# Fitting a Minibinder to a Bacterial Antitoxin Domain

Our target was an alphaproteobacterial protein containing an antitoxin Xre/MbcA/ParS-like toxin-binding domain.

The target sequence, possibly just one domain of that protein: MDITARVLASIIGVSEATVSRMRRQEFLLERGTKPFELAVLFVRLFRSLDAIVGGDETIARAWLKNANTAFDGSPLEKILTITGLVDVIAYLDSRRALV

The starting design, an 83-residue minibinder: SKMEIIAIVALQLLRQSNIPGLYDIFEKYEKAGKYEELLEILKEVRDILKEEGNPEYDLDIDILTLLIRYVEYKIEERKKKKQ

Computed backbone of the complex, before any changes:
Amino acid sequence: MDITARVLASIIGVSEATVSRMRRQEFLLERGTKPFELAVLFVRLFRSLDAIVGGDETIARAWLKNANTAFDGSPLEKILTITGLVDVIAYLDSRRALV
Amino acid sequence: SKMEIIAIVALQLLRQSNIPGLYDIFEKYEKAGKYEELLEILKEVRDILKEEGNPEYDLDIDILTLLIRYVEYKIEERKKKKQ
């Protein structure tokens, strides 16, 4: 399971059709809405992951997909819920600080 | 690709960011295929915000970092097509 338009839609709480409109610049997330705040967390997630893997897409993809003992499952499965998204961000931030 | 999905979100947030005019520059340069020039602009803006040390720019710095990765991906993608 990779990051796709369907996965993005699930993470930020919009339809896949809305993600398609966002891609075409035909829809703008509105400040103060839940999808906007979840988009902020999405950016923070991938920024923290990028800092750890140094831009290596293969390592980032493998990390997201593989089961991780810190999360009773894969990070990709965890980020589909708000609680899991926050937990994964916190984990990555703690690893980033140690490096 | 993952980079393209990430860019969708990052550009949404850039469009509404505290950095006036940068989204319009991004759109103009990307449409013109001027990725190397765009990369330099993004890096310069990020360096300026980092030097400010103001936590209100932390999200903006994160947005720019992901867009820099996206532009690097596009430059590399273009190089592979020329081979």

The site on the target centred on a hydrophobic helical surface that included Leu8, Met22, Phe36, Ala39, Phe42, Val43 and Phe46. Bordering it were a loop containing Gln25 through Arg31 and a charged rim of Arg47, Asp50 and Glu57. The binder met this site mainly with helices 1 and 4.

All structures and binding effects here were predicted by computer, not measured. A script chose the mutations, and each variant was built from and compared with the best design so far, the incumbent.

## Helix 1 along the hydrophobic surface and loop

We began with Lys2Gln and Val9Leu. Binder Lys2 had rested on target Ile3, and Val9 sat among target Leu8, Ala39 and Phe42. The variant underperformed the incumbent badly in silico. Leucine kept valine's partners and reached target Ile12, while glutamine hydrogen-bonded to target Ile3 and Glu57. Those gains did not explain the result, though leucine may have crowded its pocket.

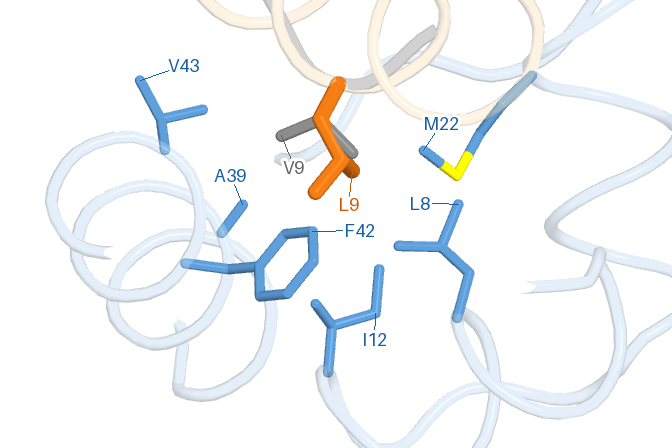
Val9Leu near target Leu8, Ile12, Ala39 and Phe42, with the old side chain gray, the new one orange and target residues blue. Throughout, dashed lines are the polar contacts of just the one model drawn; some don't hold up in repeat predictions, and the text doesn't count them.

Next came Ile5Tyr and Ile6Gln. Binder Ile5 had covered target Ile3, Thr4, Ala5 and Leu8, while Ile6 lay against target Phe42 and Phe46. In silico, this pair underperformed. Tyrosine added a hydrogen bond to target Arg23, and glutamine one to the backbone of target Met1. Placing a polar amide against two aromatic rings may have cost more than these bonds returned.

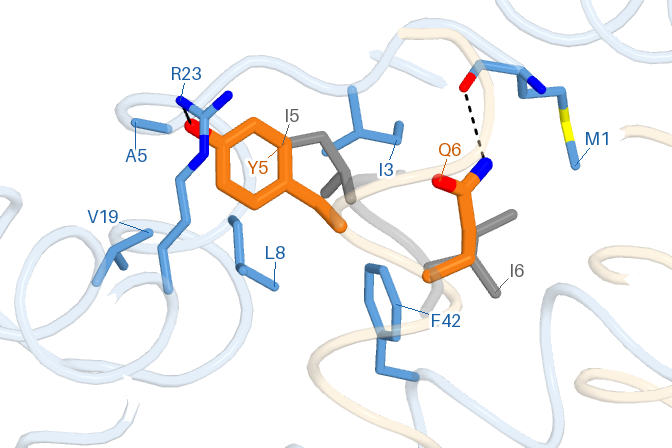
Ile5Tyr and Ile6Gln among target Met1, Ile3, Leu8, Arg23 and Phe42.

Gln12Trp, Arg15Ser and Gln16Glu changed three residues facing the target loop. Both glutamines had hydrogen-bonded to its backbone, and the arginine to target Gln25. The combination underperformed by a wide margin in silico, and its pose could not be placed reliably. Losing both amides plausibly removed the hydrogen-bond donors that aligned helix 1 with the loop.

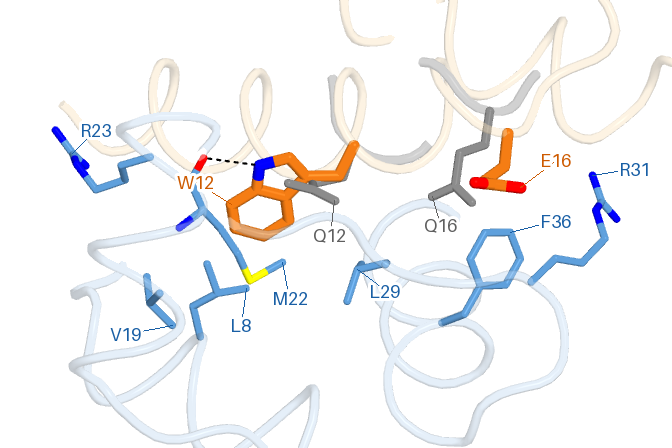
Gln12Trp and Gln16Glu with target Met22, Leu29, Arg31 and Phe36.

Met3Tyr was paired with Gln12Met. Binder Met3 had touched target Glu57, and Gln12 had bonded to the backbone of target Phe27 and Leu29. The result underperformed in silico. Both replacements preserved the packing, but methionine could not make the loop hydrogen bonds, a likely source of the decline.

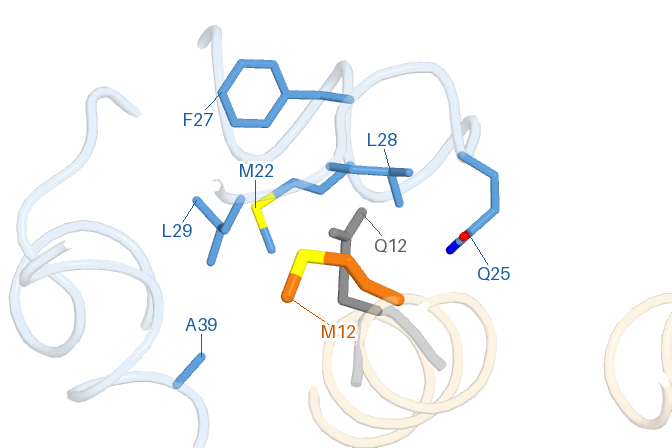
Gln12Met beside target Met22, Phe27, Leu28 and Leu29.

## Helix 4 and the charged rim

On helix 4, Leu59Met and Ile63Leu replaced a leucine resting on target Val40 and an isoleucine grazing target Val43. These mutations underperformed in silico. The new leucine settled against Val43, but methionine only brushed target Val40, Val43 and Arg44. Perhaps the firmer contact did not repay the loosened one.

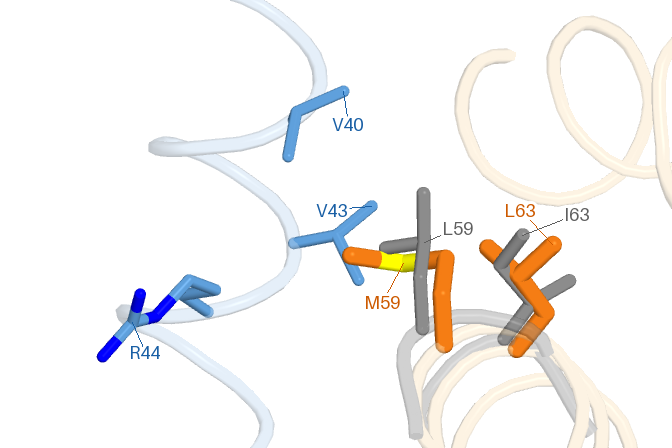
Leu59Met and Ile63Leu opposite target Val40, Val43 and Arg44.

Further along came Thr65Val and Tyr73Arg. The threonine had leaned on target Arg47, and the tyrosine had no consistent partner. This variant outperformed the incumbent in silico and replaced it. Valine stayed against Arg47, and the new arginine reached target Glu57. Valine may have suited the hydrocarbon stem of Arg47, or a positive charge the acidic neighbour, but the two effects could not be separated.

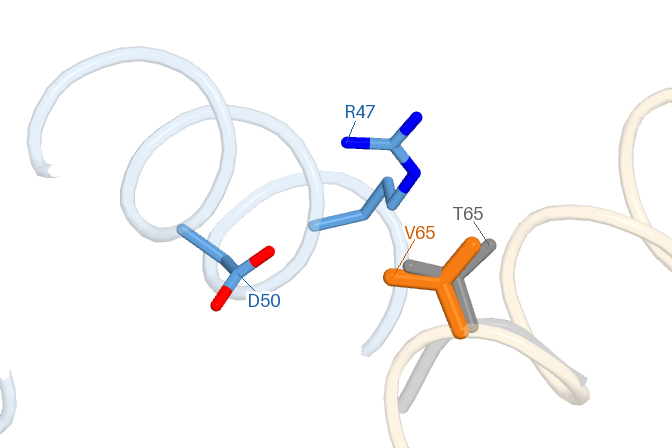
Thr65Val with target Arg47 and Asp50.

Lys2Met, Tyr57Arg and Asp62Ala followed. Binder Lys2 by now only skimmed target Arg23, Tyr57 made no lasting contact, and Asp62 formed a salt bridge with target Arg47. Together they outperformed the incumbent in silico, and all three were carried forward. Methionine lay across target Ile3, Glu57 and Arg61, alanine still touched Arg47, and binder Arg57 found no steady partner. The added packing may have helped, and the salt bridge was apparently dispensable in this combination.

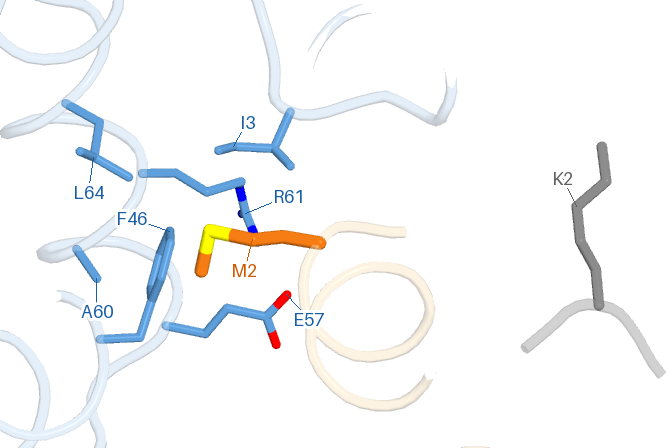
Lys2Met near target Ile3, Glu57 and Arg61, with the old binder laid onto the new pose.

## The hydrophobic centre and the tip of helix 1

Ile8Gly and Val9Met altered adjacent binder residues, the first lying on target Met22 and Arg23, the second among target Leu8, Ala39 and Phe42. In silico, the variant underperformed severely. Methionine extended to target Ile12 and Met22, but glycine scarcely reached anything. Glycine probably left a gap and loosened the helix, and the longer methionine may have added strain.

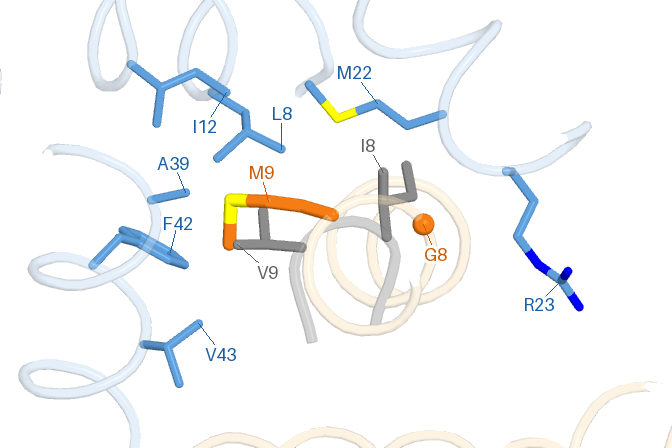
Ile8Gly and Val9Met with target Leu8, Ile12, Met22, Arg23 and Phe42.

Ala10Met, Leu13Tyr and Arg69Trp came together. Binder Ala10 had grazed target Val43, Leu13 had fitted among target Phe36, Ala39, Val40 and Val43, and Arg69 had formed a salt bridge with target Asp50. This set greatly underperformed in silico. Tyrosine retained only Phe36, methionine had no stable contact, and tryptophan exchanged the salt bridge for a hydrogen bond. Poorer packing and the missing charge pair could both have contributed.

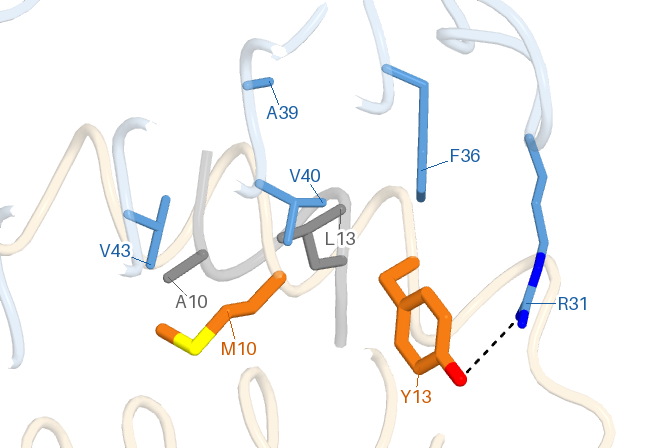
Leu13Tyr and Ala10Met facing target Phe36, Ala39, Val40 and Val43.

Then came Leu13Trp, Leu66Trp and Arg73Asn. Binder Leu13 had occupied that same patch, Leu66 had met target Val43 and Phe46, and Arg73 had paired with target Glu57. The variant underperformed heavily in silico and yielded no trustworthy binding geometry. Two bulky indole rings may have held the helices away from the target.

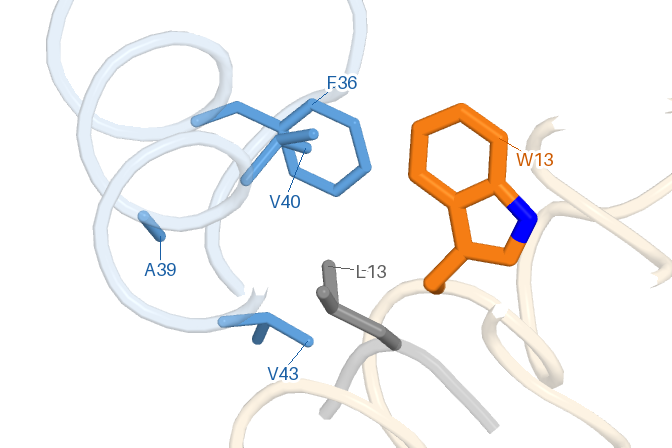
Leu13Trp with target Phe36, Ala39, Val40 and Val43.

Met2His and Leu11Tyr replaced the methionine spanning target Ile3, Glu57 and Arg61 and a leucine just within reach of target Gln25. Here the underperformance in silico was large. Histidine lost Ile3, while tyrosine remained marginal. The missing hydrophobic contact might have mattered, though it hardly explained the size of the drop.

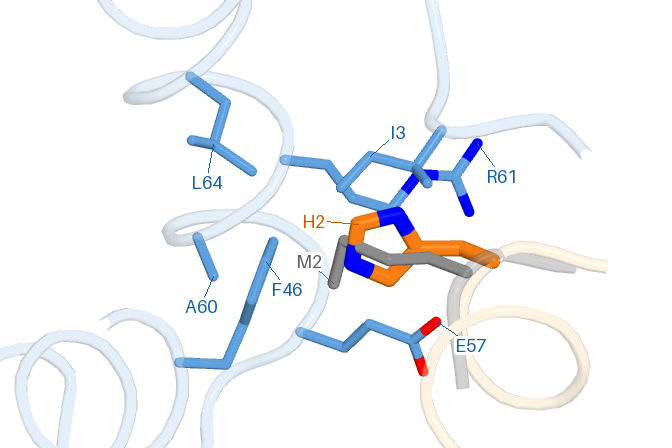
Met2His near target Ile3, Glu57 and Arg61.

## The target loop and its neighbouring surfaces

Gln12Asn shortened the binder amide that bonded to the backbone of target Phe27 and Leu29. It came with Ile48Lys, at a helix 3 position without regular target contact. The pair outperformed the incumbent in silico and was kept. Asparagine preserved both hydrogen bonds, and lysine stayed off the interface. Elsewhere, binder Ile8 gained target Leu8, and binder Arg15 bonded to the backbone of target Gln25. The shorter amide may have let helix 1 settle closer, although an indirect effect of lysine remained possible.

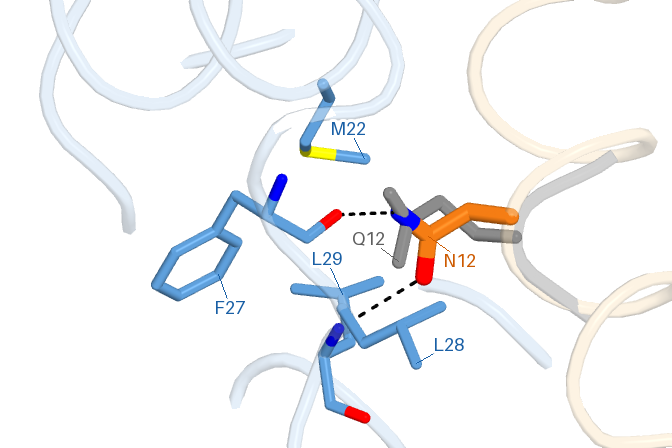
Gln12Asn beside target Met22, Phe27, Leu28 and Leu29.

Val9Trp and Leu59Tyr put rings where valine had met target Leu8, Ala39 and Phe42, and leucine had met target Val40 and Val43. This variant fell far behind, underperforming in silico with no dependable pose. Tryptophan was probably too large for valine's pocket, though tyrosine might have shared the blame.

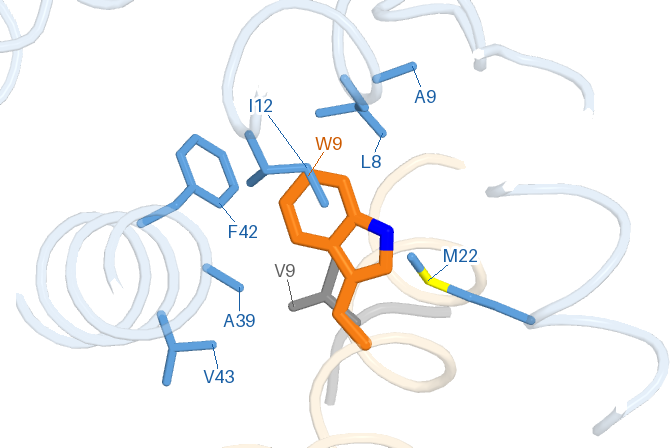
Val9Trp among target Leu8, Ile12, Met22, Ala39 and Phe42.

In the Met2Arg and Ile8Pro variant, the outgoing methionine had touched target Ile3, Glu57 and Arg61, and the isoleucine target Leu8, Met22 and Arg23. It underperformed in silico. Arginine merely brushed Arg61, and proline kept only Arg23. Beyond the lost packing, repulsion between the arginines and a helix distorted by proline were plausible costs.

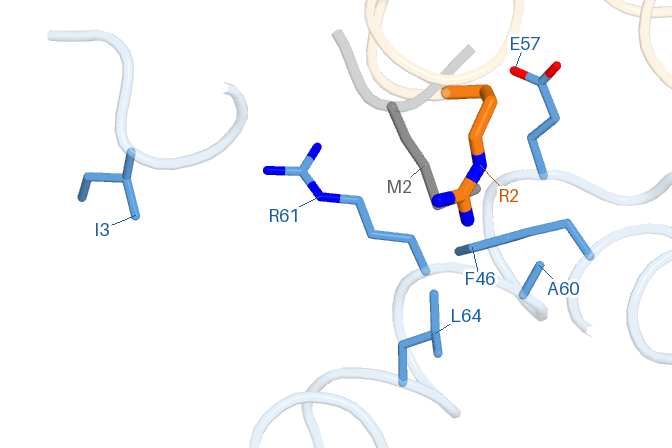
Met2Arg with target Ile3, Glu57 and Arg61.

Arg15Gln and Arg73Tyr removed two binder arginines, the first hydrogen-bonded to target Gln25, the second paired with target Glu57 but also near target Arg61. In silico, the variant roughly matched the incumbent, which stayed. Glutamine touched only target Leu28, and tyrosine hardly reached Glu57. These polar contacts may have been worth little in competition with water, or relief of repulsion from Arg61 may have offset their loss.

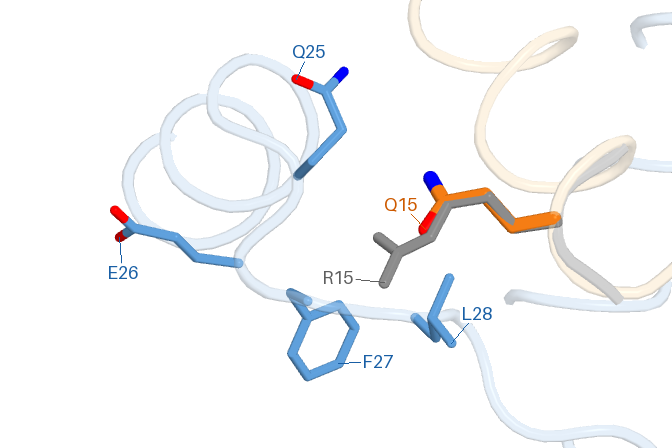
Arg15Gln alongside target Gln25, Glu26, Phe27 and Leu28.

## Between the edges and the centre

Tyr23Asn and Ala62Glu changed a helix 2 tyrosine that packed against and hydrogen-bonded to target Gln25, and the alanine beside target Arg47. The design underperformed in silico. Asparagine lost steady contact, and glutamate touched Arg47 without forming a salt bridge. Binder Arg15 and Gln16 each lost a hydrogen bond too, suggesting a looser fit along the loop.

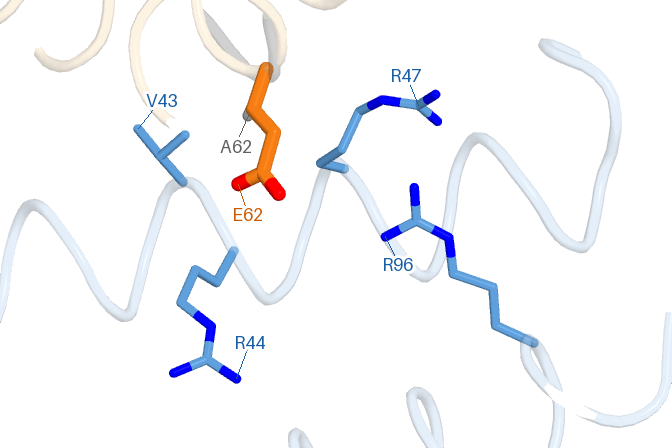
Ala62Glu near target Val43, Arg44 and Arg47.

Another variant combined Leu13Lys, Ala62Leu and Arg73Met. The leucine had covered target Phe36, Val40 and Val43, the alanine had touched target Arg47, and the arginine had paired with target Glu57. It underperformed sharply in silico. Lysine bonded to the backbone of Phe36 but lost both valines, and methionine had no steady partner. Binder Leu62 gained target Val43 and Arg44, perhaps too little to compensate for putting a charge on a hydrophobic patch.

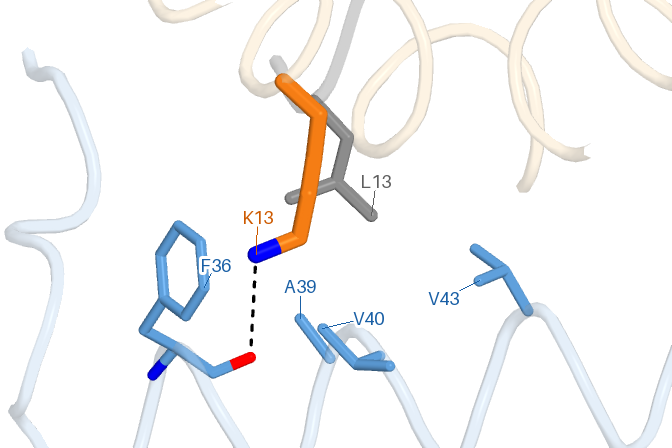
Leu13Lys opposite target Phe36, Ala39, Val40 and Val43.

Arg15Lys and Tyr23Phe each replaced a side chain hydrogen-bonded to target Gln25. The variant ran about level with the incumbent in silico and was not adopted. Those bonds disappeared, while lysine still rested on target Leu28 and phenylalanine on Gln25. Packing at this edge therefore seemed more important than hydrogen bonding to Gln25.

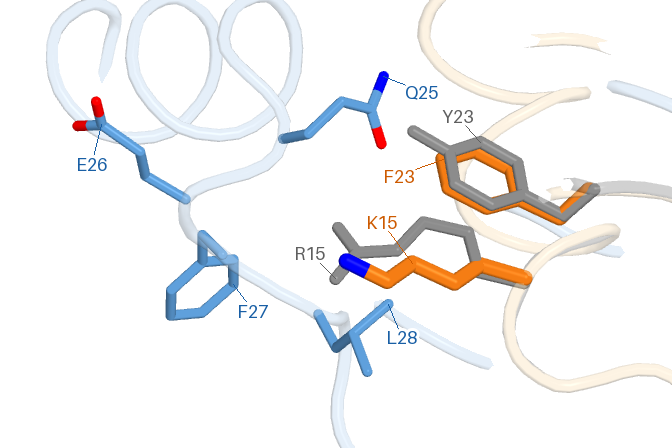
Arg15Lys and Tyr23Phe beside target Gln25 and Leu28.

Val9Met and Ile63Val changed the valine among target Leu8, Ala39 and Phe42 and the isoleucine at the fringe of target Val43. In silico, the pair underperformed. Methionine added target Met22 and Leu29, and binder Val63 stayed peripheral, but binder Leu13 lost target Val40. A longer side chain at position 9 may have nudged helix 1 out of place.

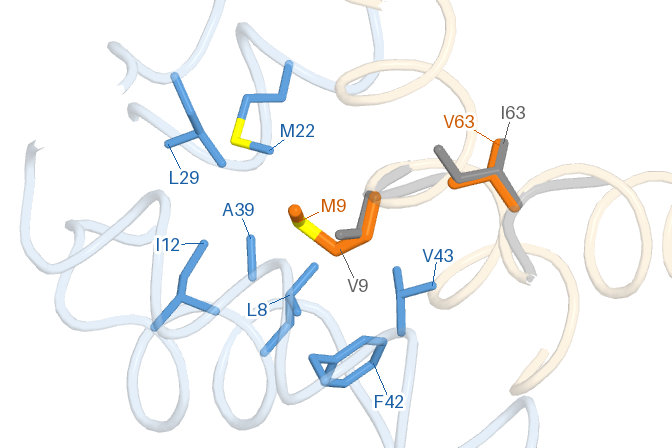
Val9Met and Ile63Val with target Leu8, Met22, Leu29, Phe42 and Val43.

## The interface as a whole

The best design overall was the variant that introduced Gln12Asn and Ile48Lys, on top of Thr65Val, Tyr73Arg, Lys2Met, Tyr57Arg and Asp62Ala. It far outperformed the starting design in silico, and its interface was predicted with confidence.

Its sequence: SMMEIIAIVALNLLRQSNIPGLYDIFEKYEKAGKYEELLEILKEVRDKLKEEGNPERDLDIAILVLLIRYVERKIEERKKKKQ

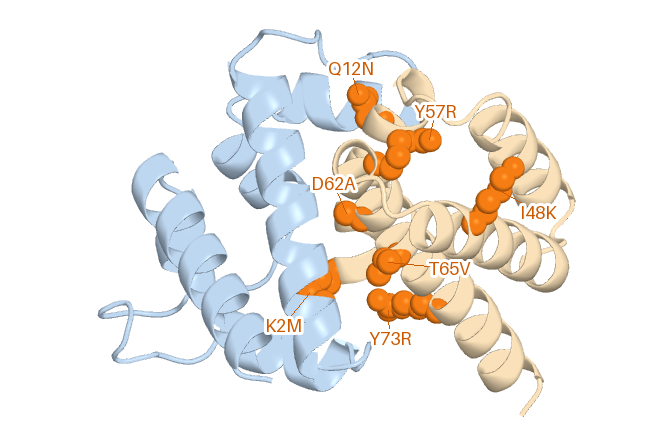
The whole final complex, with the target pale blue, the binder pale orange and side chains that differ from the start as orange spheres.

So what did this target want? Every variant carried several mutations, so preferences at individual positions remain inferences.

At the centre, the predictions favored moderately sized aliphatic side chains on the binder: isoleucine at 5, 6 and 8, valine at 9, and leucine at 13, 59 and 66. At the tip of helix 1, they favored methionine at 2, reaching target Ile3. Along the target loop, they favored amides that could bond to its backbone, with asparagine at binder position 12 and glutamine retained at 16. A ring at binder position 23 appeared useful, whereas hydrogen bonds to target Gln25 seemed optional.

Beside target Arg47, the predictions favored small nonpolar residues, alanine at 62 and valine at 65. Binder Arg69 and Arg73 supplied salt bridges to target Asp50 and Glu57, although the latter bridge looked replaceable.

The predictions disfavored variants that enlarged binder position 9, put a ring or a charge at 13, removed the amide at 12, or placed glycine or proline at 8. Extra contacts alone did not reliably improve predicted binding, which seemed to depend more on side chains fitting the space and chemistry available.